Replacements in a minibinder against a bacterial methyltransferase

The target was a bacterial methylated-DNA--protein-cysteine methyltransferase.

Target sequence: MTFYYKKMHSPIGELTLIAAENSLTAVLWENDELPAARFHPHEEDQHHTILIEAERQLGEYFAGQRQQFALPLTFIGTEFQKKVWSALIAIPFGETRSYRQIAQQIGHPDAVRAVGAANGRNPLPIFAPCHRVIGSNGKLTGFAGGLTNKAFLLRLEGGQQRV

Starting binder sequence: MTRAERDAEKLLRLYTEKQAVLARETERALRTGDERKARNLLNAYRAMAKFGKKVRGAFLRSGRPAMAENVEILQELNAEIAEDLQ

Co-folded model of the target and the binder:
Amino acid sequence: MTFYYKKMHSPIGELTLIAAENSLTAVLWENDELPAARFHPHEEDQHHTILIEAERQLGEYFAGQRQQFALPLTFIGTEFQKKVWSALIAIPFGETRSYRQIAQQIGHPDAVRAVGAANGRNPLPIFAPCHRVIGSNGKLTGFAGGLTNKAFLLRLEGGQQRV
Amino acid sequence: MTRAERDAEKLLRLYTEKQAVLARETERALRTGDERKARNLLNAYRAMAKFGKKVRGAFLRSGRPAMAENVEILQELNAEIAEDLQ
């Protein structure tokens, strides 16, 4: 299977969009390296239909013109991870859920820590809204750019998160 | 894309690149308790506030107020991070 990628600019940095033949498979943050072993073979394709559409929808989202995405997504991971990531898609724009609520929703109420781990390994941030899952600690400070991106997305959606 | 829009997007690219570096260095300074580095970062965040005003203004002049609001969110987040350094 060949993977295709395209880069785009955003308010939170340069994003790398990765597609398979007919679906989006990953979104990478600016500081992420493309994991060549996972996405092999791969090539840049600025004209891939899925990548163009993903870029258009993200542009609309950042411009405040889109609240829901309509794009084929393919999750690559374990069955447990896929249950978590699929549950993220059901969280409406501007709403949040706790890790415990997600654990209950997927039928694993005792797996809150594992849900958190799966949420942090989400291959399709923004499209699968891992930023909408929060713990009791809403503080932005003291930790790397991942919390900053999460805080940005929540504020964009109207769910203001203050340190 | 107009020249004004291209200029505004170029400025935003530079702004977000700098912000990413500052965020990583801030985490390191807070983790290690490096007070000299924290003071230097405060000066960098003050410069970022000035740069953010320029970037926001560029988007307003290019007719893209939603992008200007995105820059305003980034400015608010930077101010909150800088407060933790004090």

Every structure and binding outcome described here was predicted by computation, and none was measured.

The first candidate, L77E in helix 3 of the binder, lowered predicted affinity sharply. The leucine had rested against target residues L140, A151, F152 and R155, and with glutamate there the binder could not be placed reliably. The likely cause was the cost of burying a negative charge on a largely nonpolar surface, even with an arginine nearby. The starting design remained the baseline.

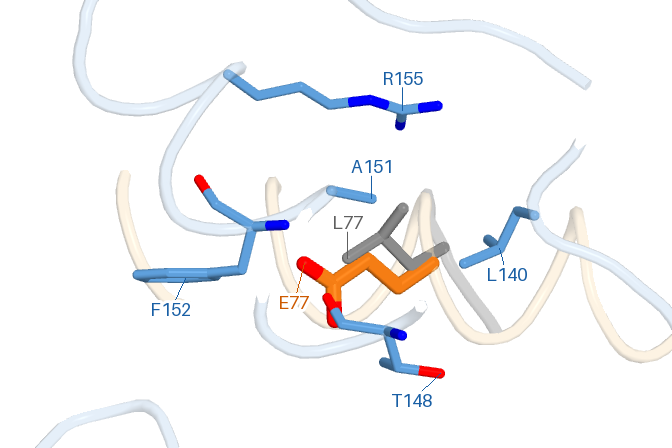
L77E overlaid on the earlier pose near target L140, A151, F152 and R155, with the old side chain in gray, the new one in orange and target residues in blue. In every panel, a dashed line is a polar contact in that particular model; only those that persist from model to model count as bonds in the text.

Per the model, D84N probably impaired recognition of the target. Binder D84, near the end of helix 3, had lain against target T141, whereas the asparagine candidate had no dependable pose. The replacement kept the side chain's size and removed its charge, but the contact with threonine did not explain why that mattered. D84 was retained.

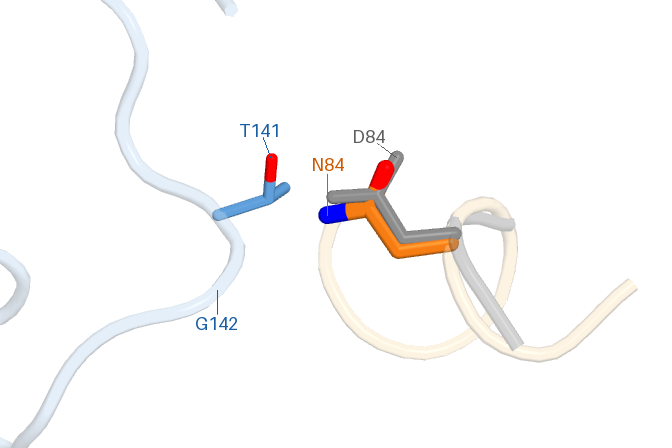
D84N overlaid on the earlier pose, beside target T141 and G142.

E69F likely made a better binder than the baseline, according to the prediction. The glutamate in helix 3 had no consistent partner, while the phenylalanine lay against target G159 and Q160. The ring may have helped by covering the backbone that a glycine leaves exposed, although binder E27 lost its packing with target F143, as did binder A66 with target A63. E69F entered the baseline.

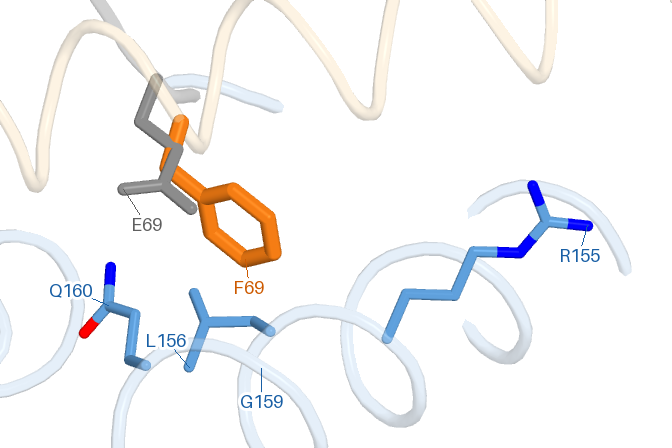
E69F with target R155, L156, G159 and Q160.

When R24T/E27Y was introduced into helix 1, predicted binding declined steeply. Binder R24 had leaned on target N31 and hydrogen-bonded to it, and binder E27 had grazed target G142 and A144. The candidate found no convincing placement. Threonine may have been too short to reach N31, or tyrosine too bulky for its site, but the effects could not be separated. Neither replacement was kept.

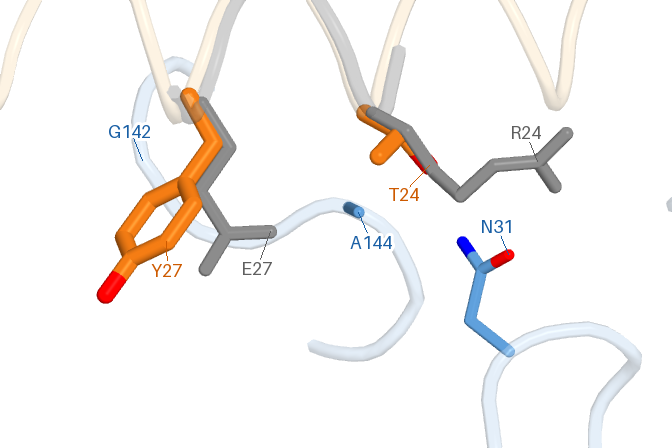
R24T/E27Y overlaid on the earlier pose, near target N31, G142 and A144.

For the A66R candidate, the computed verdict was an impaired binder. The alanine in helix 3 had only brushed target A63 and Q160. Arginine made fuller contact with A63, but binder F69 lost its packing against target Q160, and binder L30 against target T141. Accommodating the longer side chain apparently cost more elsewhere than it gained locally, and the baseline kept A66.

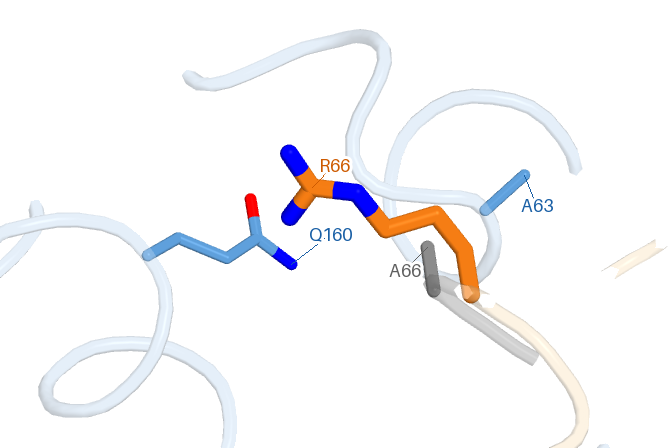
A66R with target A63 and Q160.

A23L yielded a binder expected to grip the target less firmly than the baseline. The alanine in helix 1 had sat against target A144. Leucine met target L147 instead, the binder shifted on the target, and binder L30 no longer rested on target T141. In this sequence the extra bulk seemed to favor a different, poorer seating. The candidate was set aside.

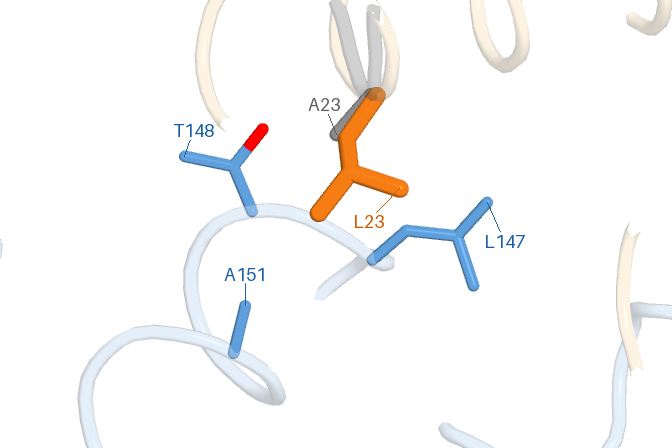
A23L near target L147, T148 and A151, with the old binder overlaid on the new pose.

The effect of R24Y/E80Q was a large drop in predicted affinity. In the baseline, binder R24 hydrogen-bonded to target N31, and binder E80 in helix 3 formed a salt bridge with target R155. No reliable pose emerged for the candidate. Glutamine could not supply the charge for that bridge, and tyrosine lacked arginine's flexible reach, so either change could have contributed. The baseline stood.

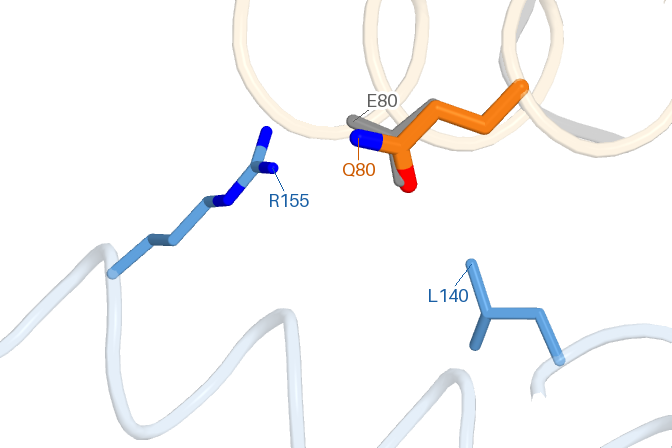
E80Q with target L140 and R155.

In the model, A66S probably weakened recognition of the target. Where alanine had lightly touched target A63 and Q160, serine hydrogen-bonded to the backbone of A63. As with arginine at this position, however, binder L30 and F69 lost their packing against target T141 and Q160, respectively. The new hydrogen bond apparently did not make up for those losses, and alanine stayed.

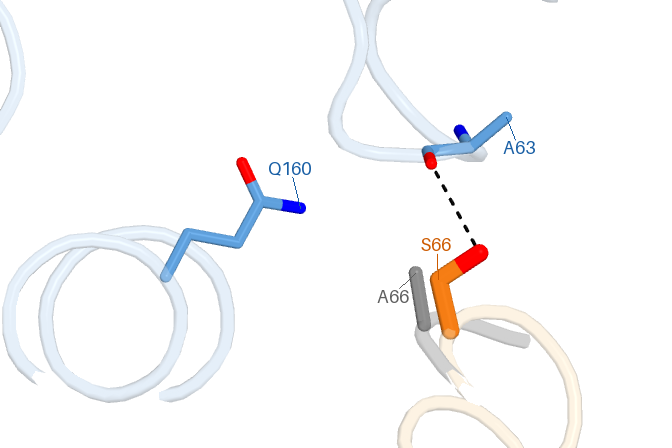
A66S with target A63 and Q160.

I73E/L77W was predicted to make a far poorer binder than the baseline. These residues sat a turn apart on helix 3, I73 against target F152, R155 and L156, and L77 against target A151, F152 and R155. With both replaced, the binder had no trustworthy placement. A charge at 73 and a much larger ring at 77 were each plausible ways to spoil close nonpolar packing, and neither could be singled out. Both were dropped.

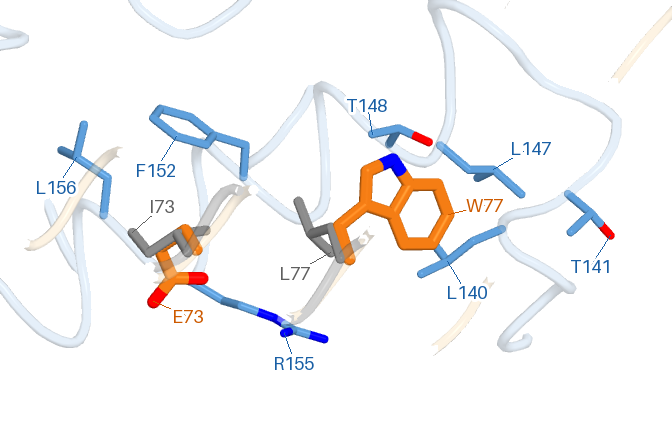
I73E/L77W overlaid on the earlier pose, with target residues including L140, F152, R155 and L156.

When F69E/E76R was introduced, modelled binding fell sharply. The pair removed the ring that lay against target G159 and Q160 and reversed the charge of binder E76, a helix 3 salt-bridge partner of target R155. The resulting pose was uncertain. Glutamate at 69 had already ranked below phenylalanine, and repulsion between binder R76 and target R155 may have added to the loss. The baseline still carried only E69F.

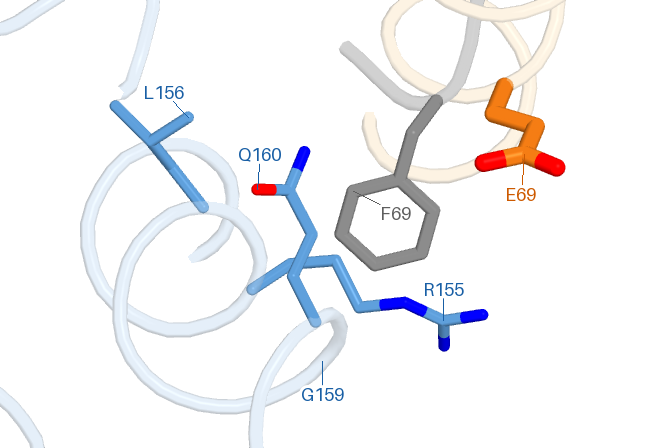
F69E with target R155, L156, G159 and Q160.

For Q19R/F69N, the computed verdict was a greatly improved binder. Binder Q19 in helix 1 had no steady partner, and arginine there only skimmed target T148. Asparagine at 69 gave up the ring's contacts with target G159 and Q160 and made no lasting ones of its own, while binder R24 lost its packing against target N31. These contacts did not explain the gain, and neither replacement could be credited alone. The pair became the new baseline, with N69 superseding F69.

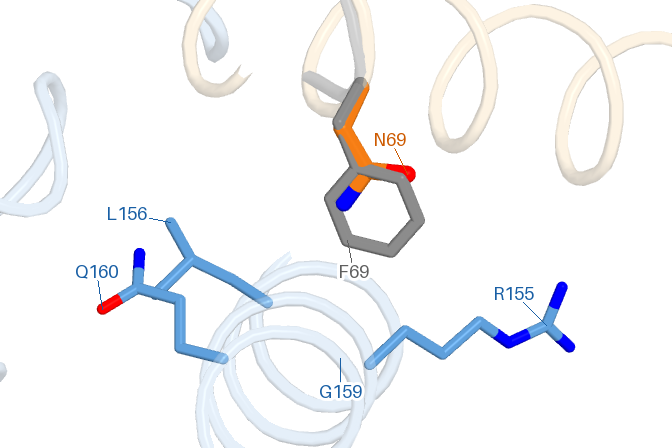
F69N with target R155, L156, G159 and Q160.

I73Y yielded a binder predicted to hold the target far less firmly. Tyrosine lay against target F152, R155 and L156 just as isoleucine had, and binder L77 even gained packing with target A151 and R155, so the contacts gave no clear reason for the drop. The large ring and its hydroxyl may simply have fitted this patch less well than a compact aliphatic side chain. I73 was retained.

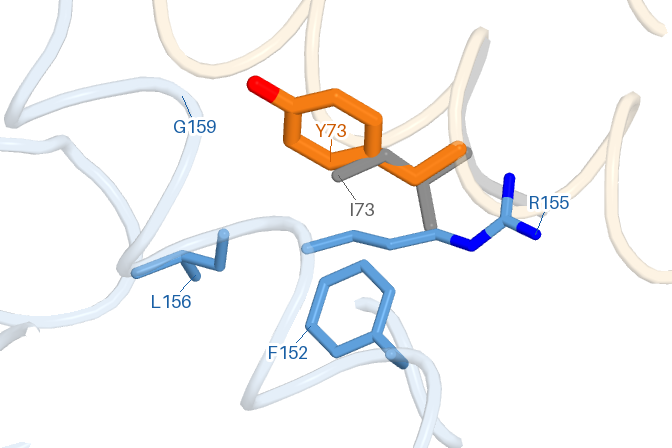
I73Y with target F152, R155, L156 and G159.

L12Q/D84N left predicted affinity about unchanged. Binder L12 in helix 1 had rested on target P11, which glutamine only grazed. Binder D84 by now made just a glancing contact with target T141, and asparagine similarly brushed target L140 and T141. Elsewhere, binder R13 lost its hydrogen bond to target H9, and binder N70 its packing with target P11. D84N alone had been unfavorable earlier, so either the changed baseline or L12Q may have masked its cost. The pair was not carried forward.

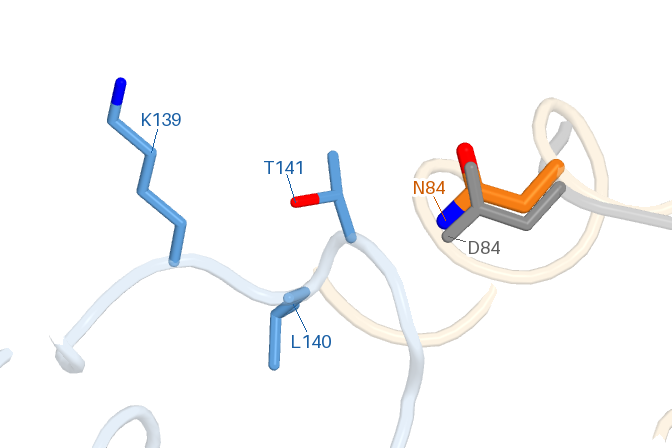
D84N with target K139, L140 and T141.

By the model's estimate, E76R probably impaired recognition of the target. The glutamate's salt bridge with target R155 gave way to a faint contact between the arginines. Made alone this time, the replacement supported the inference that position 76 benefited from a negative charge facing R155. E76 stayed in the baseline.

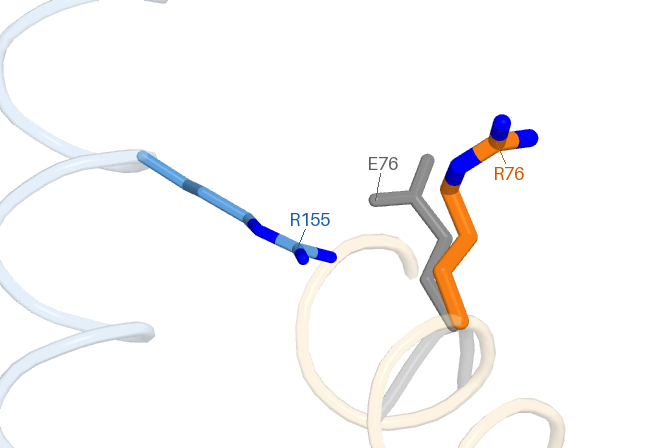
E76R with target R155.

A66L came out of the prediction as likely a much poorer binder than the baseline. Alanine had sat against target A63, while leucine reached both A63 and G64 of the target, and the binder's pose moved. Arginine, serine and leucine had all ranked below alanine despite their different chemistry, which suggested that this site was best suited to a simple methyl group. The replacement was rejected.

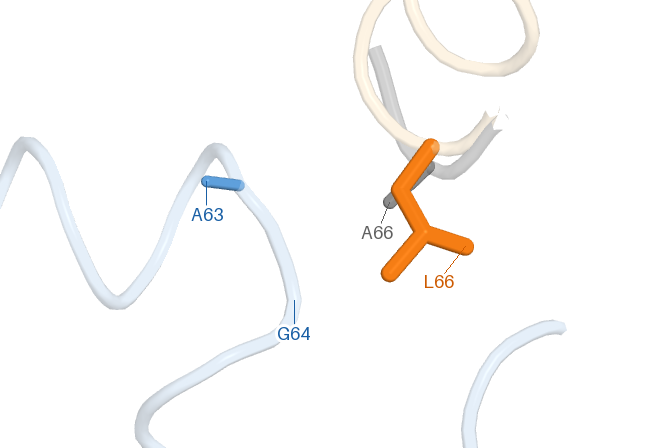
A66L with target A63 and G64.

When A23L was introduced into the Q19R/F69N baseline, predicted binding improved. Here the alanine had no consistent target contact. Leucine lightly touched target F143, and binder L77 gained packing against target A151. The same replacement had been unfavorable when A23 already sat against target A144, so the newer baseline may have left room for a larger side chain. The direct contact was faint, and the benefit may have been indirect. A23L was kept.

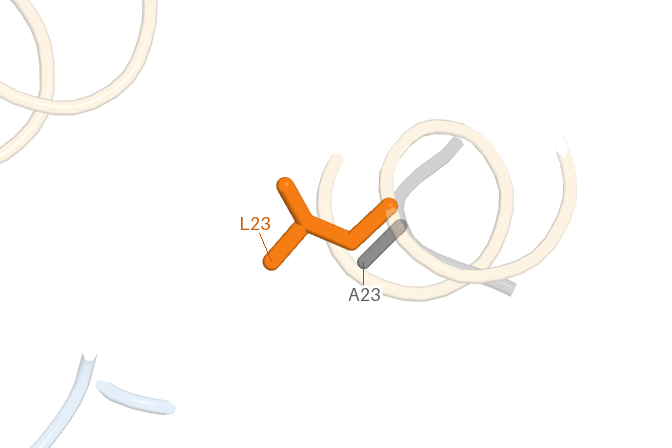
A23L, with no target residue close enough to be drawn.

The best design overall was Q19R/A23L/E69N relative to the start. It had a confidently modelled interface and was predicted to bind far better than the starting design.

Final binder sequence: MTRAERDAEKLLRLYTEKRAVLLRETERALRTGDERKARNLLNAYRAMAKFGKKVRGAFLRSGRPAMANNVEILQELNAEIAEDLQ

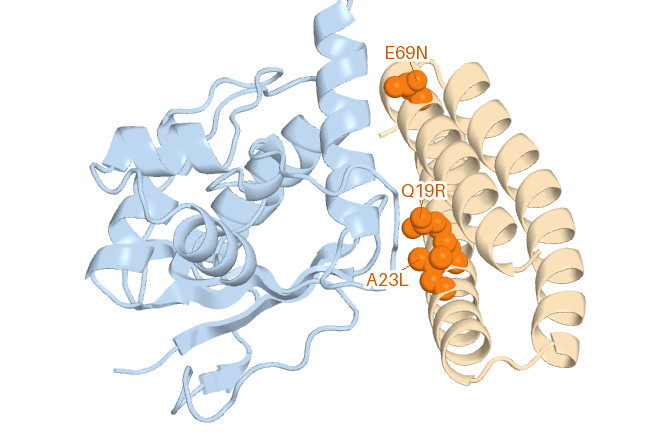
The whole final complex, with the target in pale blue, the binder in pale orange and the side chains of Q19R/A23L/E69N as orange spheres.

The predictions favored a binder whose helix 3 laid aliphatic side chains on the target helix bearing A151, F152, R155 and L156. Binder I73, L74 and L77 formed this core, and the acidic E76 and E80 beside them paired with target R155. Toward the start of helix 3, binder N70 hydrogen-bonded to the backbone of target F62 and lay against target P11 and F152, while binder M67 and the small A66 met target A63. On helix 1, binder R13 hydrogen-bonded to target H9, T16 met target P11, and R24 met target N31. Binder T26, E27 and L30, joined by I81 from helix 3, gathered around target F143. Several of these positions were never varied, so their roles rested on the modelled structure alone.

At the margins of the binder's interface, the predictions favored R19 and N69 as a pair, and leucine at 23 only in the baseline that carried that pair. They disfavored a negative charge at 77, tyrosine at 73, a positive charge at 76 and every side chain tried in place of alanine at 66. The paired replacements that removed R24 along with E27 or E80 also fared badly. Overall, they favored keeping the aliphatic core and its acidic neighbors intact, and avoiding extra bulk where the binder already sat close against the target.